# Editing a nanobody against an Lrp/AsnC family regulator

The target is an Lrp/AsnC family transcriptional regulator from a Candidatus Bathyarchaeota archaeon.

Target sequence: MLNNLFKLKSRKKSSVDEKPFISFILVKIEGELKETIRKLKEIPGIKNIYPVIGEYNLIIQLEVKDKDEVKKCISQIKSIDVIKGTLTLKVKPPAPEACIDVESEIIEAVGETGIVEPKYGGYEIKVLDESMFPWPLIFKLLLEYGFEIWVTQEKNKIVLSCKPTSE

Starting nanobody, numbered sequentially: QVQLQESGGGLVQAGGSLRLSCAASGRTSDIAQMAWFRQTPGKEREFVAAIWLRHDYLLYADSVKGRLTISRGNAKNTVSLQMNVLKPDDTAVYYCAAYLRYDEDRKFYWGQGTQVTVSS

Predicted complex (target, then binder):
């Protein structure tokens, strides 16, 4: 059974007068996955943790007040001794809207490693070859194009869903 | 619609180096990714390294990280695989592959392969 559907997108609206600072971190571990996830969940600011296969083992979504808190979270993440590498991906303001063939750009980046299907308002990407799937590139492109991202697992396959932000 | 030609394979002693090259011809302006795979008899083709040409994003299999390096070649539409500190386990046929944007088949196109043999 598919567990909880977690959104990688930050909340559309933060609390009344604050906008959360959102960052994605790709993490490589050499150790016990479940124990590491348990330790990571204790770190304030971590919103979601997604296990993946390939160059990196985890995708971590941070939702914090500002960039200083991102640095603190990264330091705490790196303090876990089985963590051997991190790559921080910052959410940018939406890319300029003009003349971008977003579908073609996504398809080009995904290549043979997955299937890109248009879905109402956005795209769904089924990951076929997790070992070659270019997680850093795909997340960077989707976030630069102003997409919300959801990661789900269907029948042991990872599916990325994305839609333009509602702003 | 794209043709790939590998070169640079051969026999090398363990600990040695080789540089493989792959030259593309045909619809080369449409190439989005180039990659190296390898295959030993009786086993499935194994991913080695890839480059996303427009983004200069590089990806390596864990088994070769730090020893093998994919890069653009000096000639246009060429990629190279620098292979250092070679081990007998690196013995395989090495294939170049290309993924084309705007290709309805959405598949890799393959070269014919070049043999790399690492003696102990």
């Amino acid at each position: 059974m598919l567990n909880n559907l977690f959104k990688l997108k930050s909340r559309k609206k933060s609390s009344v007068d604050e906008k959360p600072f959102i960052s994605f971190i790709l993490v490589k571990i050499e150790g016990e996955l479940k124990e590491t996830i348990r330790k990571l969940k204790e770190i304030p600011g971590i919103k979601n943790i997604y296990p993946v296969i390939g160059e990196y083992n985890l995708i971590i979504q941070l939702e914090v007040k500002d960039k200083d808190e991102v640095k603190k979270c990264i330091s705490q993440i790196k303090s876990i001794d089985v963590i051997k590498g991190t790559l921080t991906l910052k959410v940018k303001p939406p890319a300029p809207e003009a003349c971008i063939d977003v579908e073609s750009e996504i398809i080009e980046a995904v290549g043979e490693t997955g299937i890109v299907e248009p879905k109402y308002g956005g795209y769904e990407i089924k990951v076929l070859d997790e070992s070659m799937f270019p997680w850093p590139l795909i997340f960077k492109l989707l976030l630069e194009y102003g997409f919300e991202i959801w990661v789900t697992q269907e029948k042991n396959k990872i599916v990325l869903s994305c839609k333009p932000t509602s702003e | 619609q794209v043709q790939l030609q590998e070169s640079g394979g051969g026999l090398v002693q363990a600990g040695g180096s080789l540089r493989l090259s792959c030259a593309a011809s045909g619809r080369t302006s449409d190439i989005a990714q180039m990659a190296w795979f390898r295959q030993t008899p009786g086993k499935e083709r194994e991913f080695v390294a890839a480059i996303w040409l427009r983004h200069d994003y590089l990806l390596y299999a864990d088994s070769v990280k730090g020893r093998l390096t994919i890069s653009r070649g000096n000639a246009k539409n060429t990629v190279s695989l620098q292979m250092n500190v070679l081990k007998p386990d690196d013995t395989a046929v090495y294939y170049c592959a290309a993924y084309l944007r705007y290709d309805e088949d959405r598949k890799f196109y393959w070269g014919q392969g070049t043999q790399v043999t690492v003696s102990s």

All structures and binding effects described here are computed, not measured.

## Tyr102Asn

What does Tyr102Asn, in CDR3, do to predicted affinity?

Result: It raises it. Both side chains only graze the target's Ser104, so the contacts do not explain the gain. This variant becomes the working design.

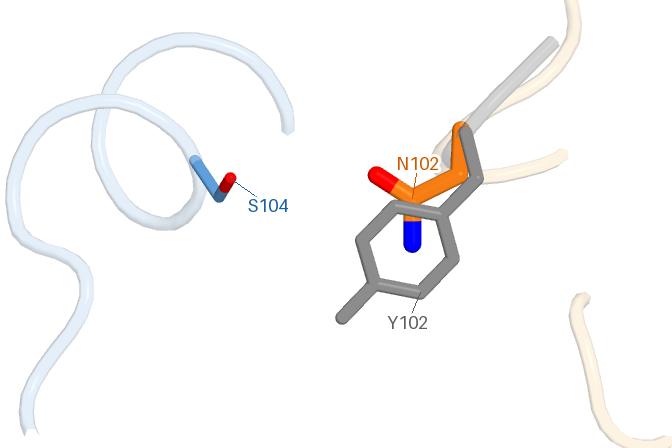
Tyr102Asn beside Ser104, with the old side chain gray, the new one orange and target residues blue. Dashes in these pictures mark polar contacts in a single prediction; a bond that most other predictions lack is treated as absent in the text.

## Leu59Lys

Is Leu59Lys, in CDR2, a predicted upgrade or downgrade?

Result: Neither, and it is not kept. Leucine rests against the target's Glu55 and Met132. Lysine keeps Met132 and reaches Phe133, hydrogen-bonding to its backbone. Binder Lys65 gains a salt bridge to Glu55 while binder Tyr57 loses its hydrogen bond there, so the changes may cancel.

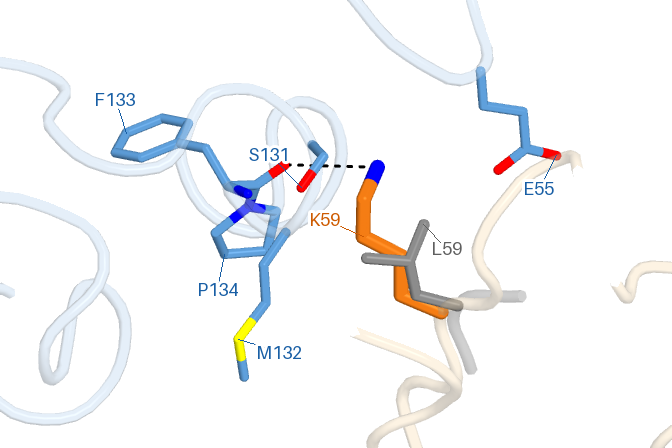
Leu59Lys with target Glu55, Met132 and Phe133.

## Tyr99Arg and Lys107Pro

How should Tyr99Arg with Lys107Pro, both in CDR3, rank against the working design?

Result: Far below it in predicted binding. Tyr99 lies against the target's Gly111 and Glu112, which Lys107 only brushes. The variant cannot be placed reliably on the target, and neither edit can be singled out.

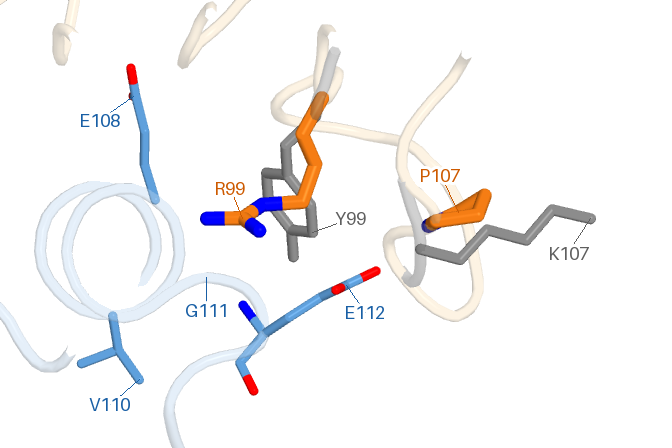
Tyr99Arg and Lys107Pro near target Gly111 and Glu112.

## Phe108Tyr

What is the binding consequence of Phe108Tyr, in CDR3?

Result: Reduced predicted binding. Either ring touches the target's Glu112 and Met132, and the backbone hydrogen bond to Glu112 survives. These unchanged contacts leave the hydroxyl's cost unexplained.

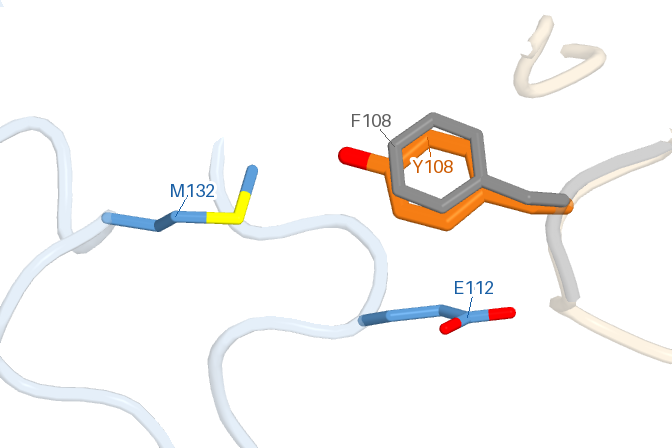
Phe108Tyr with target Glu112 and Met132.

## Leu59Arg and Lys107Glu

What do Leu59Arg and Lys107Glu together do to predicted affinity?

Result: They lower it sharply, leaving no trustworthy pose. One edit replaces the leucine against the target's Glu55 and Met132; the other reverses a charge near its Glu112. Repulsion there is plausible, but either edit could be responsible.

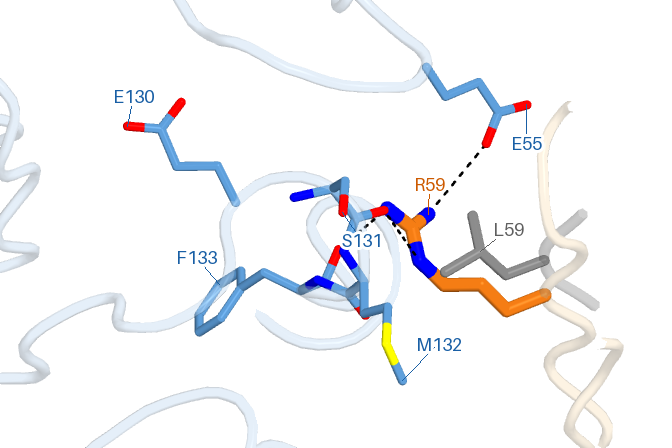
Leu59Arg near target Glu55 and Met132.

## Tyr99Thr and Lys107Tyr

Is Tyr99Thr with Lys107Tyr a predicted upgrade or downgrade?

Result: A large downgrade, with no dependable pose. The binder gives up both the ring over the target's Gly111 and Glu112 and a nearby positive charge. All three variants altering Lys107 fare badly, though none changes it alone.

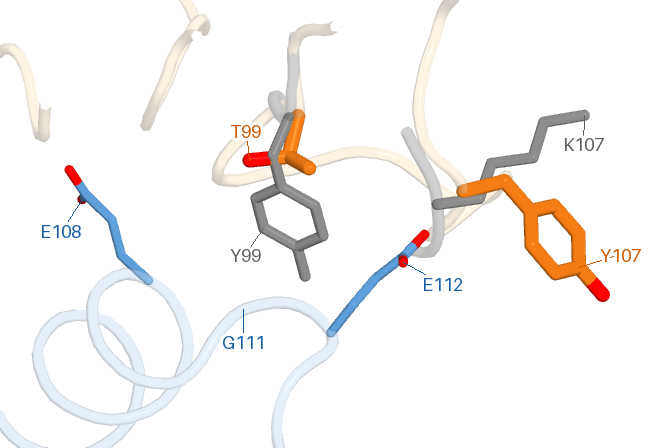
Tyr99Thr and Lys107Tyr laid onto the earlier design's pose, near target Gly111 and Glu112.

## Tyr57Gly and Asn102Asp

Where does Tyr57Gly with Asn102Asp rank against the working design?

Result: Far below it in predicted binding, with its placement uncertain. Tyr57, in CDR2, covers the target's Pro134, Pro136 and Leu137 and hydrogen-bonds to its Glu55. Glycine removes that side chain, while Asp102 adds negative charge near an acidic target helix. Their effects cannot be separated.

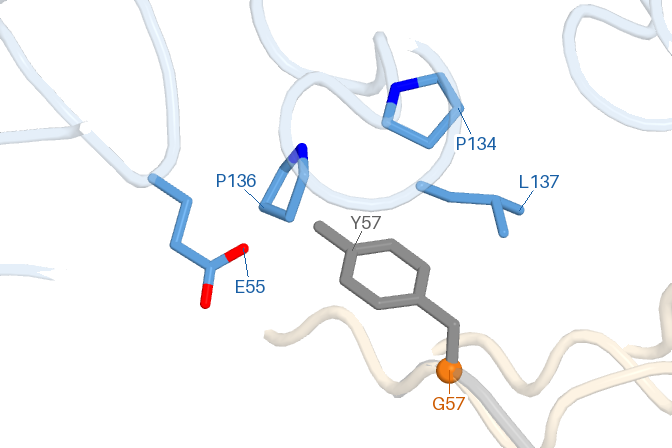
Tyr57Gly laid onto the earlier design's pose, near target Glu55, Pro134, Pro136 and Leu137.

## Tyr57His

What is the binding consequence of Tyr57His alone?

Result: Greatly reduced predicted binding, again without a reliable pose. Aromatic rings stack well against prolines, and the smaller, more polar histidine probably covers the target's Pro134, Pro136 and Leu137 poorly. The working design retains Tyr57.

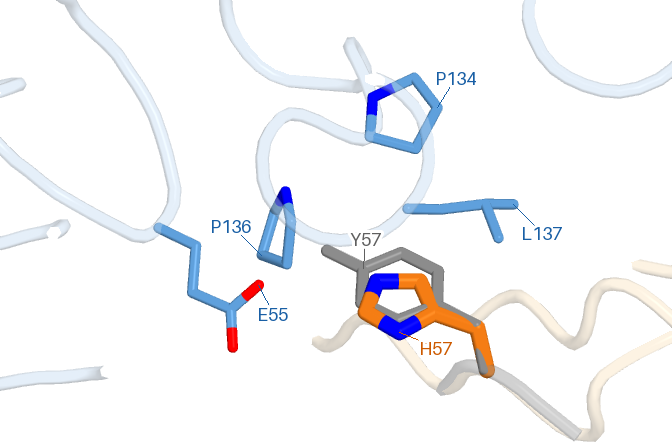
Tyr57His laid onto the earlier design's pose, near target Glu55, Pro134, Pro136 and Leu137.

## Ala35Tyr

What does Ala35Tyr, in CDR1, do to predicted affinity?

Result: It raises it. Alanine makes no consistent contact, whereas tyrosine reaches the target's Met132, whose flexible, sulfur-bearing side chain suits aromatic partners. That apparently outweighs losing the backbone hydrogen bond from binder Phe108 to target Glu112. Tyr35 joins the working design.

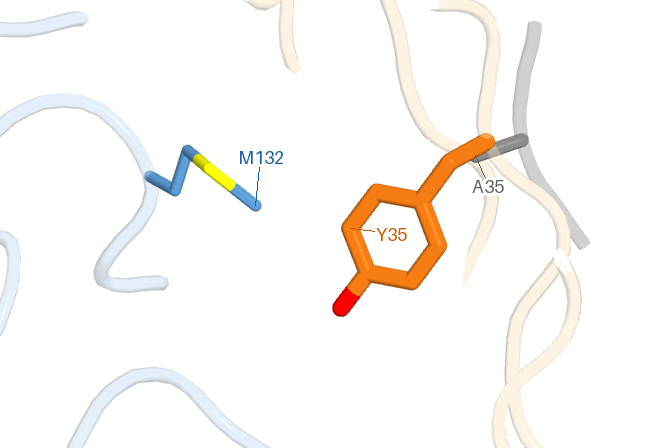
Ala35Tyr with target Met132.

## Leu59Lys with Tyr35 present

In this new setting, is Leu59Lys a predicted upgrade or downgrade?

Result: A downgrade. Lysine still touches the target's Met132, and adds a salt bridge to its Glu55 and a hydrogen bond to its Ser131 backbone. However, binder Phe37 and Phe108 both lose Met132. The polar gains may not repay that lost packing, which would explain why this edit costs more than before.

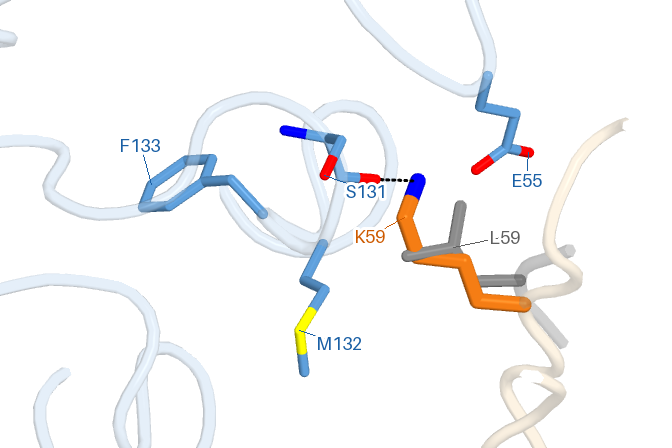
Leu59Lys with target Glu55, Ser131 and Met132.

## Tyr99Ser

How should Tyr99Ser rank against the working design?

Result: About level in predicted binding, so Tyr99 stays. Serine gives up the ring's contact with the target's Gly111 and scarcely reaches Glu112. The ring therefore seems dispensable here.

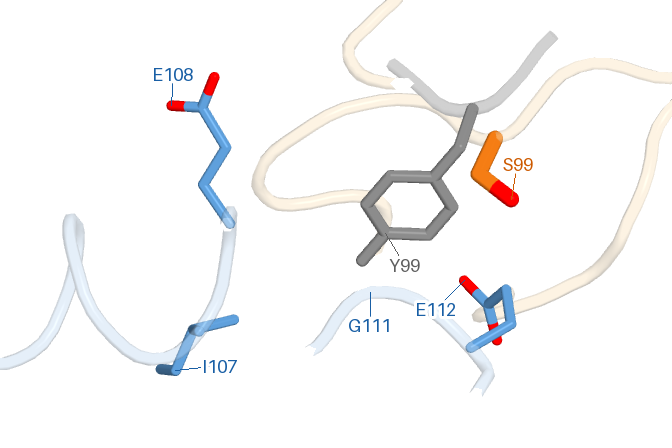
Tyr99Ser near target Gly111 and Glu112.

## Phe108Asp

What is the binding consequence of Phe108Asp?

Result: Greatly reduced predicted binding. The ring against the target's Glu112 and Met132 gives way to a carboxylate close to Glu112. Repulsion between like charges probably compounds the lost packing.

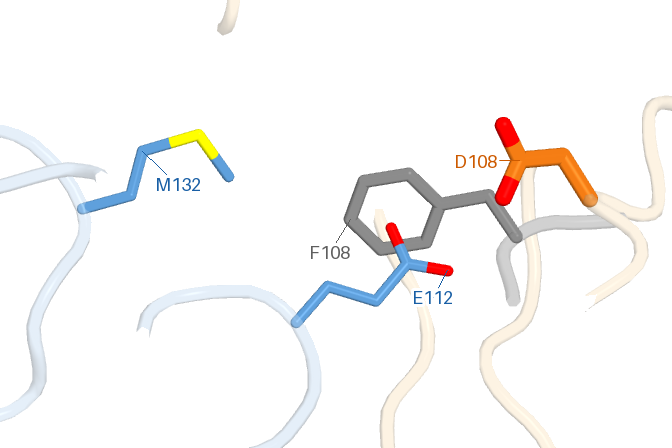
Phe108Asp near target Glu112 and Met132.

## Tyr99His

What does Tyr99His do to predicted affinity?

Result: It lowers it. Histidine keeps the target's Gly111 but loses Glu112, and binder Phe108 slips off target Met132. Since serine is tolerated at 99, this knock-on change is a likelier cause than the missing tyrosine.

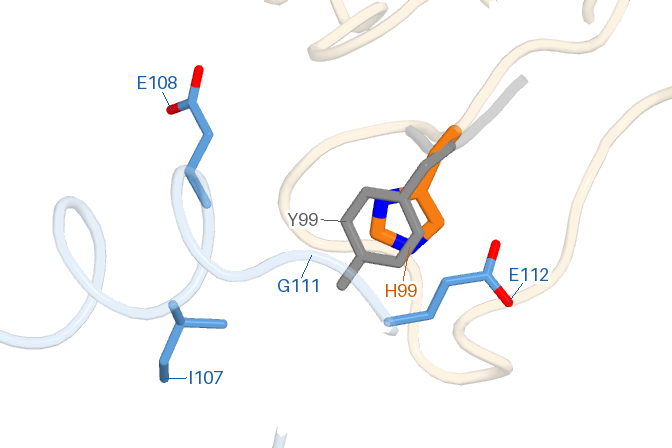
Tyr99His near target Gly111 and Glu112.

## His55Phe and Phe108Arg

Is His55Phe, in CDR2, with Phe108Arg a predicted upgrade or downgrade?

Result: An upgrade. Binder His55 touches only the target's Leu137, while phenylalanine spreads across its helical residues Glu105, Glu108, Ala109, Leu137 and Leu141. Binder Arg108 trades the old ring's packing for a salt bridge to target Glu112. Binder Tyr35 now also touches and hydrogen-bonds to Glu112, and binder Arg54 settles against target Glu105.

Broader nonpolar coverage and complementary charge could both help, but neither edit is tested alone. Both enter the working design.

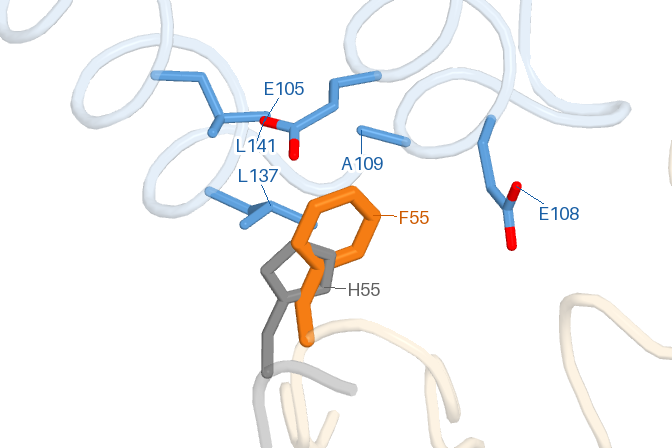
His55Phe with target Glu105, Glu108, Ala109, Leu137 and Leu141.

## Tyr99Glu

Where does Tyr99Glu rank against the working design?

Result: Below it in predicted binding. Glutamate loses the target's Gly111 and brings a like charge beside Glu112. Binder Arg106 picks up a salt bridge to Glu112, but binder Tyr35 and Arg108 lose their bonds to it. The added charge appears to disrupt that network.

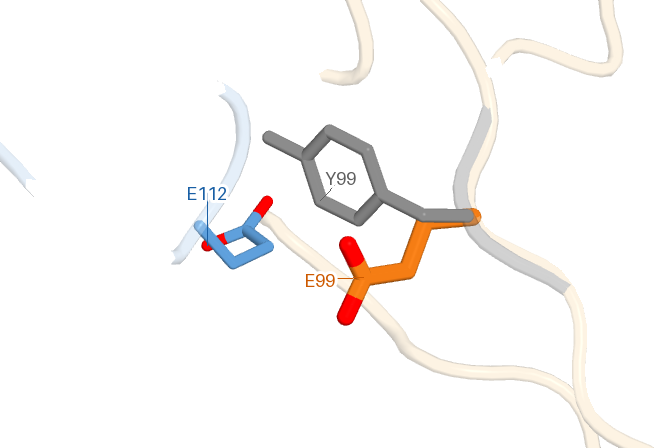
Tyr99Glu near target Glu112, with the old binder laid onto the new pose.

## Trp52Ile

What is the binding consequence of Trp52Ile, in CDR2?

Result: Reduced predicted binding. Tryptophan spans the target's Ala109, Pro134 and Leu137 and hydrogen-bonds to the Ala109 backbone. Isoleucine loses Leu137 and that bond, although binder Gln33 now bonds to Ala109. Binder Tyr35 also loses target Glu112, and binder Phe55 loses target Glu108, suggesting that the large ring helps seat other residues.

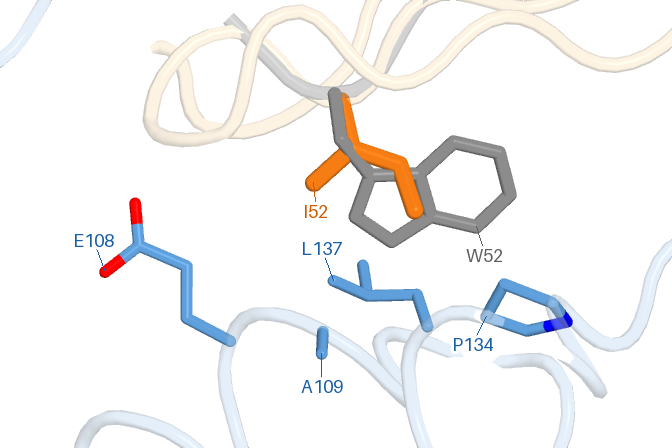
Trp52Ile near target Ala109, Pro134 and Leu137, with the old binder laid onto the new pose.

## Tyr35Ile

What does Tyr35Ile do to predicted affinity?

Result: It lowers it. Isoleucine still touches the target's Met132 but loses both the packing and the hydrogen bond with Glu112, and closer contact from binder Arg108 does not compensate. Tyrosine's reach and hydroxyl probably let it serve both target residues.

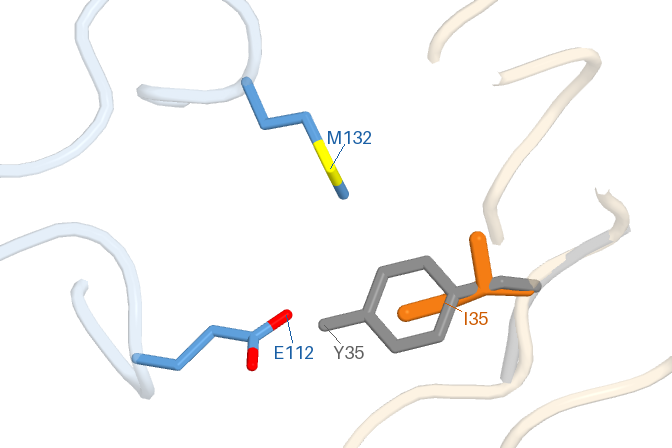
Tyr35Ile near target Glu112 and Met132, with the old binder laid onto the new pose.

## The final design

The best design carries Ala35Tyr, His55Phe, Tyr102Asn and Phe108Arg. It is predicted to bind far better than the starting nanobody, with a confidently modelled interface.

Final sequence: QVQLQESGGGLVQAGGSLRLSCAASGRTSDIAQMYWFRQTPGKEREFVAAIWLRFDYLLYADSVKGRLTISRGNAKNTVSLQMNVLKPDDTAVYYCAAYLRNDEDRKRYWGQGTQVTVSS

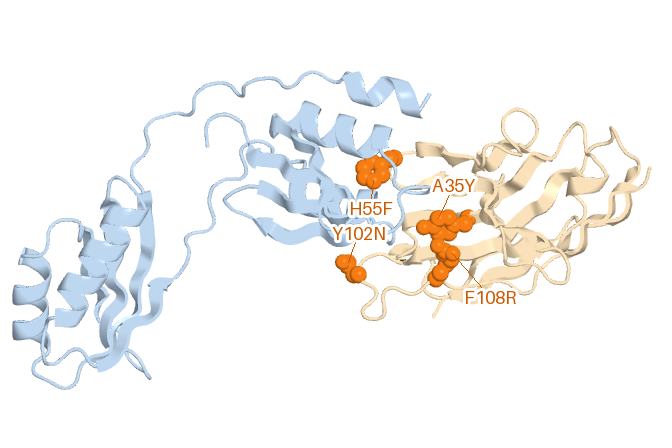
The whole final complex, with the target pale blue, the binder pale orange and side chains that differ from the start as orange spheres.

## What this target wants

The predictions favor large aromatic side chains over the target's Ala109, Pro134, Pro136, Leu137 and Leu141. Binder Trp52 and Tyr57 each outperform smaller replacements, and Phe55 extends the coverage. The target's Met132 sits among binder Tyr35, Phe47 and Leu59, with tyrosine the best residue tried at 35.

Around the target's glutamates, the models favor positive charges and hydrogen-bond donors. Binder Arg54 pairs with Glu105 and Glu108, Arg101 with Glu108, and Arg108 and Tyr35 with Glu112. The evidence for Phe55 and Arg108 is joint, and the arginines at 54 and 101 are never varied. Asparagine is preferred to tyrosine at binder position 102, for unclear reasons.

The predictions argue against acidic residues at binder positions 99 and 108, against shrinking Trp52 or Tyr57, and against polar contacts gained at the expense of packing around target Met132. Position 99 tolerates serine but not histidine, and binder Lys107 is best retained until it is tested alone.